User: How does the starting minibinder sit on its target, a HEPN AbiU2-like domain-containing protein from Gammaproteobacteria?

Target: MNHSVLGFTEEGLTRSLSYSGFVLLAFELVKSLIVEPIKLFYRDTTFHSGPFKSYEHDVRSRHKNEFEACLLYLRDFMNAIDSDDMASIQALRKHRNELAHNLPKHLHSLDIASHRELLERVDRALFKLSNYRTYMEIGNDPEFRGLGIDWGTVYGTEYMIFKEVIEKVRVIQEQEP

Starting binder: MPNKEFVEEYKEEYKEYLEEAEKSGDEELIEEAKRAMKKFAFVMMPEAYEEYEKTGKFEDLFR

Advisor: The binder's first helix lies along the target's F47–K53 loop and reaches F77. Its second meets target F41, T45 and Y135–N140, and its third forms a salt bridge with target R145. All structures and changes in binding here are predictions, not measurements.

User: Binder N3 touches target F77, K39 hydrogen-bonds to target M136, E137 and N140, and Y49 grazes target N140. Would N3H+K39R+Y49M change binding?

Advisor: Yes, it is predicted to be far weaker. No reliable pose emerges, so the cause is unclear.

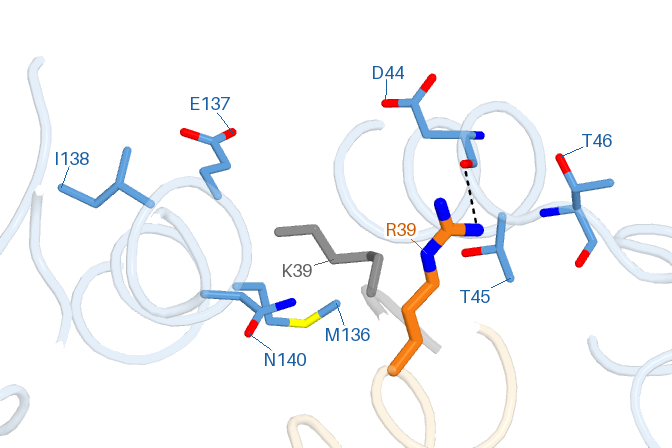
K39R near target T45, M136 and E137, with the old side chain gray, the new one orange and target residues blue. Only one of the repeated predictions is pictured each time, with dashes for its possible hydrogen bonds; only those that persist from model to model count as bonds in the text.

User: Binder M1 brushes target F77 and N79, Y10 hydrogen-bonds to target K53 and D58, and E53 pairs with target R145. Is binding preserved, improved or reduced by M1F+Y10F+E53N?

Advisor: Predicted binding is greatly reduced, and the placement is uncertain. Removing Y10's hydroxyl and E53's charge may cost polar contacts.

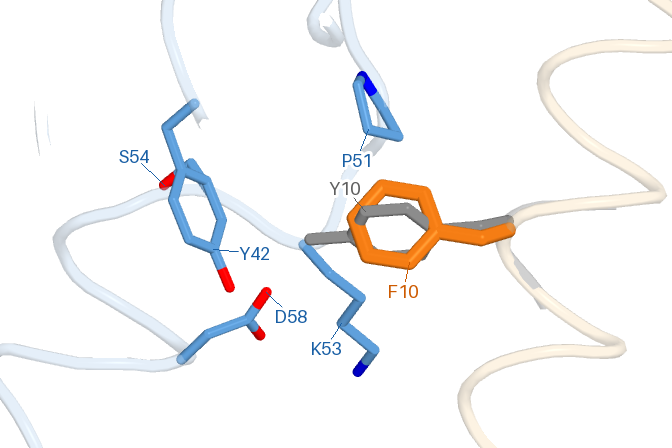
Y10F, laid onto the earlier pose, near target K53 and D58.

User: Should M1W alone, at that lightly touching position, be avoided?

Advisor: Yes, predicted binding drops. Tryptophan reaches target M78, N79, A80 and Y132, but binder Y14, K39 and M44 lose contacts. Its bulk may disturb the fit elsewhere.

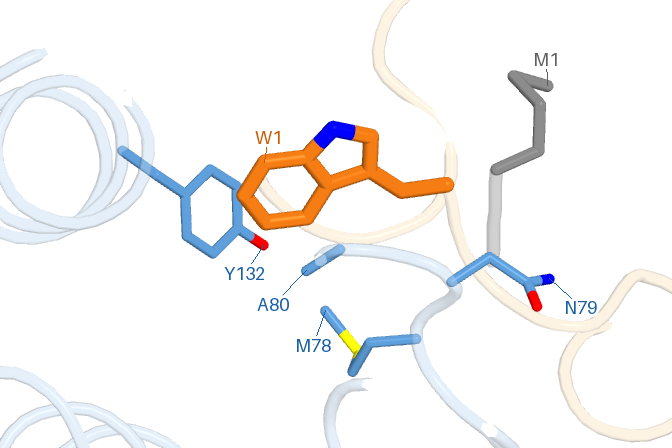
M1W near target M78, N79 and Y132, with the old binder laid onto the new pose.

User: Binder E13 touches target F52, F42 rests on target Y135, G139 and N140, and E53 pairs with target R145. Would E13M+F42E+E53Y make a difference?

Advisor: Yes, computed binding is far weaker, with no dependable pose. A charge replacing F42's ring could contribute.

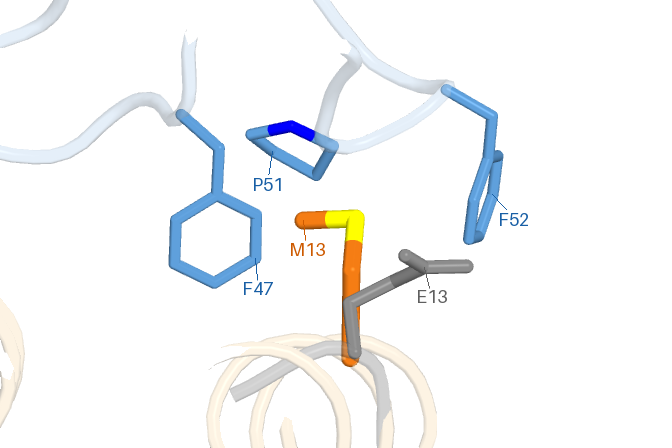
E13M, laid onto the earlier pose, near target F47, P51 and F52.

User: Binder Y10 bonds to target K53 and D58, Y17 touches target F47, and F40 touches target T45. How does Y10K+Y17A+F40R fare?

Advisor: Predicted binding improves greatly, making this the best design so far. K10 forms a salt bridge with target D58, and A17 sits against target P51 and F52. R40 lies along target F41, Y42, T45 and F52, hydrogen-bonding to T45, T46 and the K53 backbone. Arginine's long stem and polar tip plausibly suit this mixed surface, though the mutations share the credit.

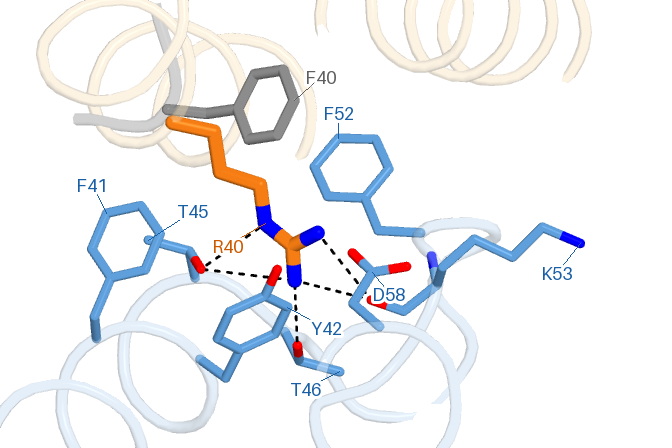
F40R among target F41, Y42, T45, T46 and K53.

User: Binder M37 leans on target F52. Should M37L be avoided?

Advisor: No, it boosts predicted binding and is carried forward. Leucine touches the same ring, so the contacts don't explain the gain; a less flexible side chain may help.

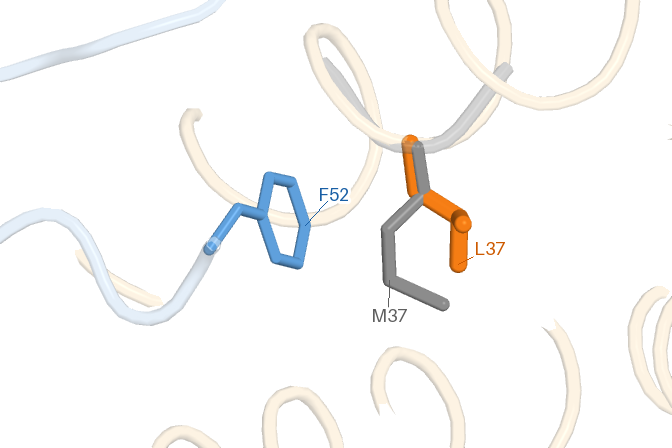
M37L beside target F52.

User: Binder L29 touches target F47, K39 touches target T45, and R40 holds its hydrogen-bond network. Would L29V+K39V+R40Y bind differently from the best design so far?

Advisor: Yes, far more weakly in the prediction. V29 loses steady contact, V39 touches target D44 and T45, and Y40 keeps only target F41 and F52. Losing arginine's hydrogen bonds probably contributes.

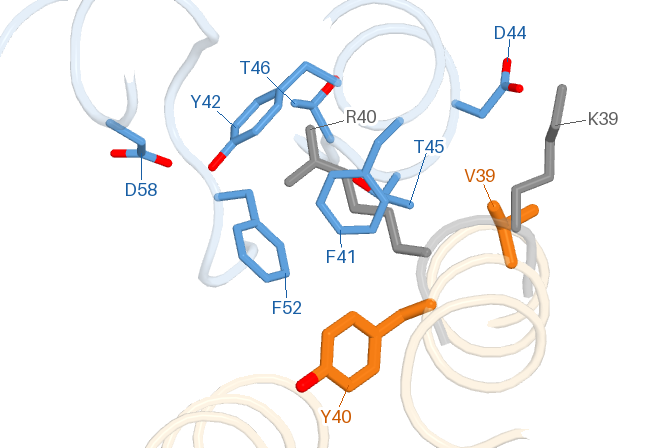
R40Y and K39V near target F41, D44, T45 and F52.

User: Binder E13 now bonds to the target's K53 backbone, close to the like-charged D58. Binder A36 touches target T45, F47 and F52, and K38 grazes target N140. Does E13K+A36S+K38Y preserve, improve or reduce binding?

Advisor: It sharply reduces predicted binding and leaves no trustworthy pose. Lysine cannot accept E13's hydrogen bond, and serine may suit the aromatic patch poorly.

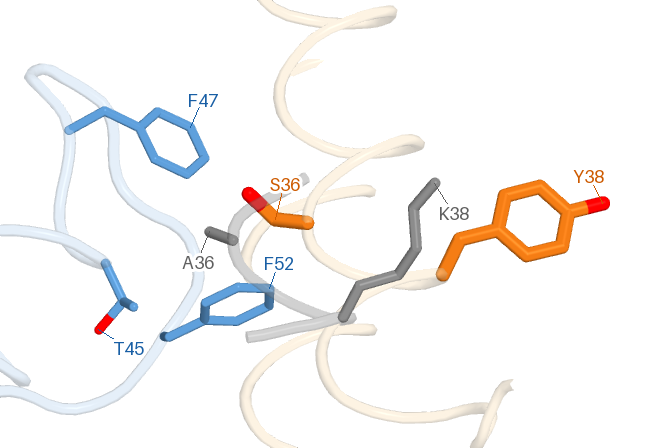
A36S and K38Y, laid onto the earlier pose, with target T45, F47 and F52.

User: Binder F6 touches target Y73, F77 and M78, V43 touches target F41 and M136, and R40 has its network. Should F6H+R40F+V43R be avoided?

Advisor: Yes, predicted binding plunges. The binder shifts, H6 keeps only target F77, and F40 makes no hydrogen bonds. R43 brings a charge against valine's nonpolar partners, another possible cost.

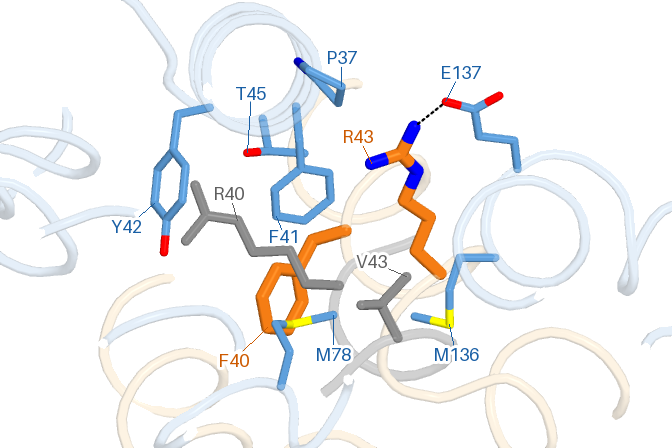
R40F and V43R near target F41, T45 and M136.

User: Would A36I, where the binder's alanine meets target T45, F47 and F52, alter binding?

Advisor: No, predicted binding is essentially the same, and the mutation isn't kept. Isoleucine touches target D44, F47 and F52, but binder K39 and R40 lose contacts with target T45, perhaps offsetting any gain.

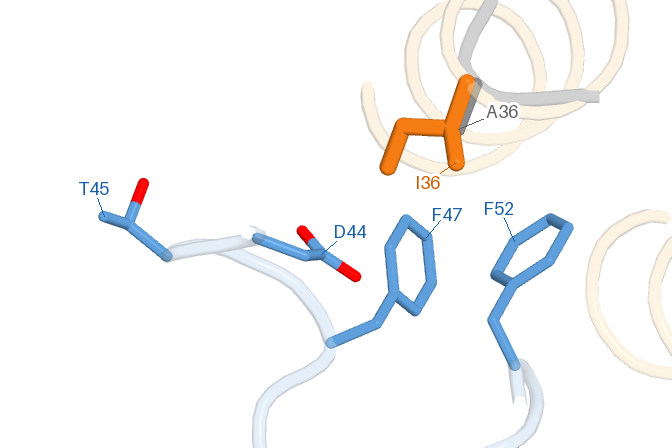
A36I among target D44, T45, F47 and F52.

User: Binder F42 rests on target Y135, G139 and N140, and M44 on target F41 and Y42. With A36 still in its patch, what does A36I+F42H+M44H do?

Advisor: It improves predicted binding and becomes the best design so far. I36 keeps alanine's partners. H42 retains the ring's contacts and adds hydrogen bonds to the target's Y135 and M136 backbone, while H44 bonds to target Y42 and Y73. Since A36I alone is neutral, the histidines probably help, offering both flat rings and polar nitrogens.

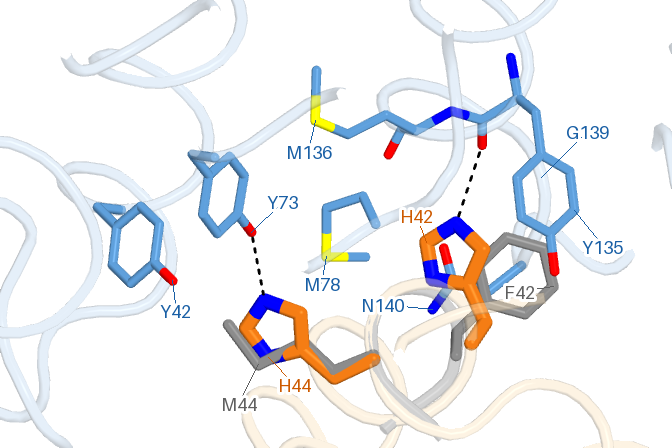
F42H and M44H near target Y42, Y73, Y135 and M136.

User: Binder E20 grazes target P51, Y49 touches target N140 and R145, and E53 pairs with target R145. Should E20S+Y49F+E53Q be avoided?

Advisor: Not necessarily; it is predicted to be neutral, and isn't kept. S20 makes no steady contact, F49 keeps target N140, and Q53 touches target R145 without a salt bridge. That charge pair appears dispensable here.

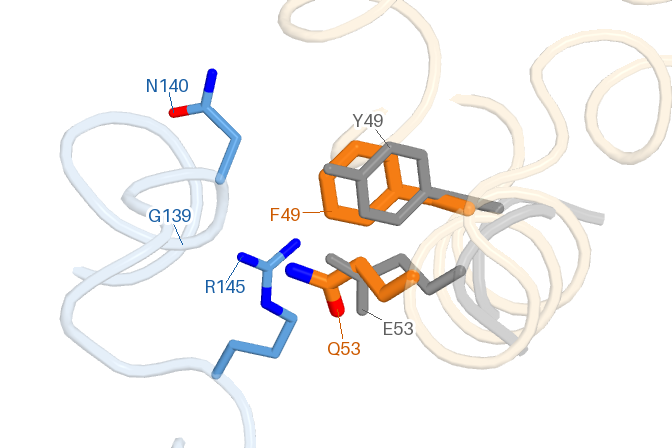
Y49F and E53Q near target N140 and R145.

User: Binder K10 pairs with target D58, A17 touches target P51 and F52, and E32 touches target F47. Would K10M+A17F+E32R change binding?

Advisor: Yes, modelled binding is much weaker. M10 touches target D58 without a salt bridge, F17 meets target F47 and F52, and R32 bonds to the target's T46 backbone. The lost charge pair and added bulk by the loop may both hurt.

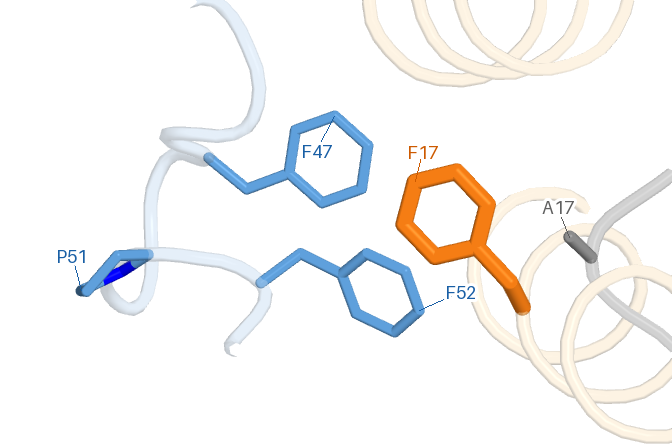
A17F near target F47, P51 and F52.

User: Binder E13 bonds to target K53, A17 touches target P51 and F52, and R40 bonds to target T45 and K53. Is binding preserved, improved or reduced by E13F+A17Y+R40K?

Advisor: It is greatly reduced in the prediction. The binder moves, F13 and Y17 make no steady contact, and K40 touches only target M136. Positive charge alone may not replace arginine, although the new rings could also drive the shift.

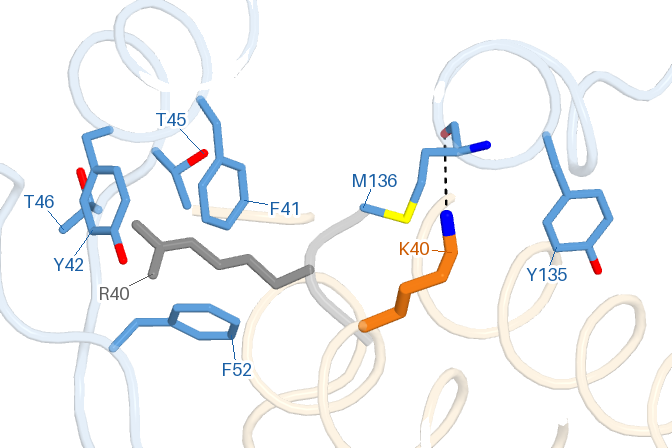
R40K with target F41, T45 and M136.

User: Binder K39 touches target F41 and T45 and bonds to the E137 backbone. Binder H42 bonds to target Y135 and M136, and H44 to target Y42 and Y73. Should K39Y+H42F+H44M be avoided?

Advisor: Yes, predicted binding drops. Y39 bonds to the target's M136 backbone instead, while F42 and M44 keep most of the packing but lose the hydrogen bonds. That supports a role for the histidines, though K39Y may contribute.

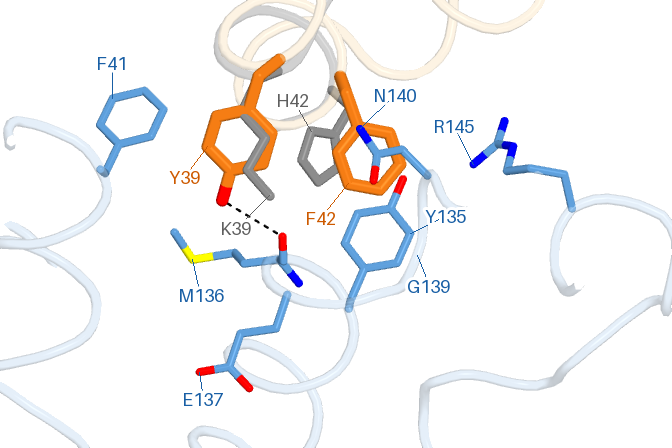
H42F and K39Y near target F41, Y135, M136 and E137.

User: Binder L29 touches target F47, P46 grazes target Y135, and E53 pairs with target R145. Would L29D+P46T+E53D bind any differently?

Advisor: Yes, it is predicted to bind far more weakly, with no settled pose. Aspartate beside target F47 or losing the proline could be responsible.

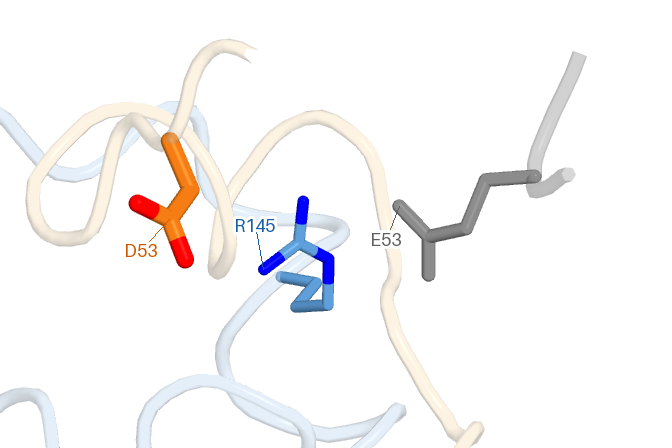
E53D, laid onto the earlier pose, near target R145.

User: Which design is best overall?

Advisor: The one carrying Y10K+Y17A+A36I+M37L+F40R+F42H+M44H, predicted to bind far better than the start.

Its sequence: MPNKEFVEEKKEEYKEALEEAEKSGDEELIEEAKRILKKRAHVHMPEAYEEYEKTGKFEDLFR

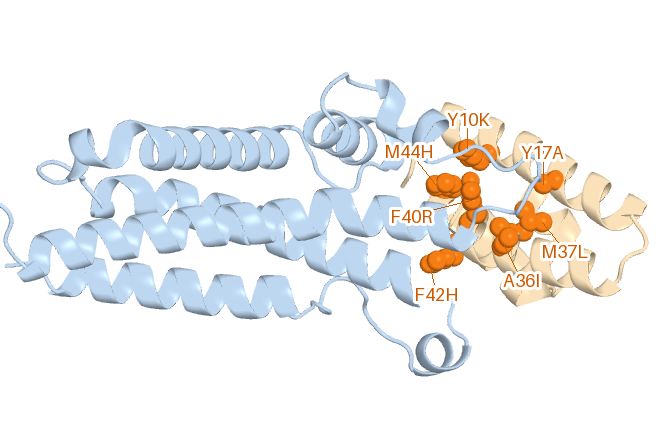
The whole final complex, with the target pale blue, the binder pale orange and side chains that differ from the start as orange spheres.

User: What does this target want from a binder?

Advisor: The predictions favor arginine at binder position 40, bonding to target T45 and K53, lysine at 10 facing target D58, and histidines at 42 and 44 for the target's Y135–M136 backbone and the Y42 and Y73 side chains. Around target F47 and F52, they favor a small residue at binder 17, leucine at 29 and 37, and alanine or isoleucine at 36. Binder F6 and V43 supply nonpolar packing and E13 a hydrogen bond, while the salt bridge to target R145 seems optional.

They disfavor tryptophan at binder position 1, replacing R40, large rings at 17 and new charges against nonpolar patches. Apart from M37L, A36I and M1W, these preferences come from combined mutations, so each is tentative.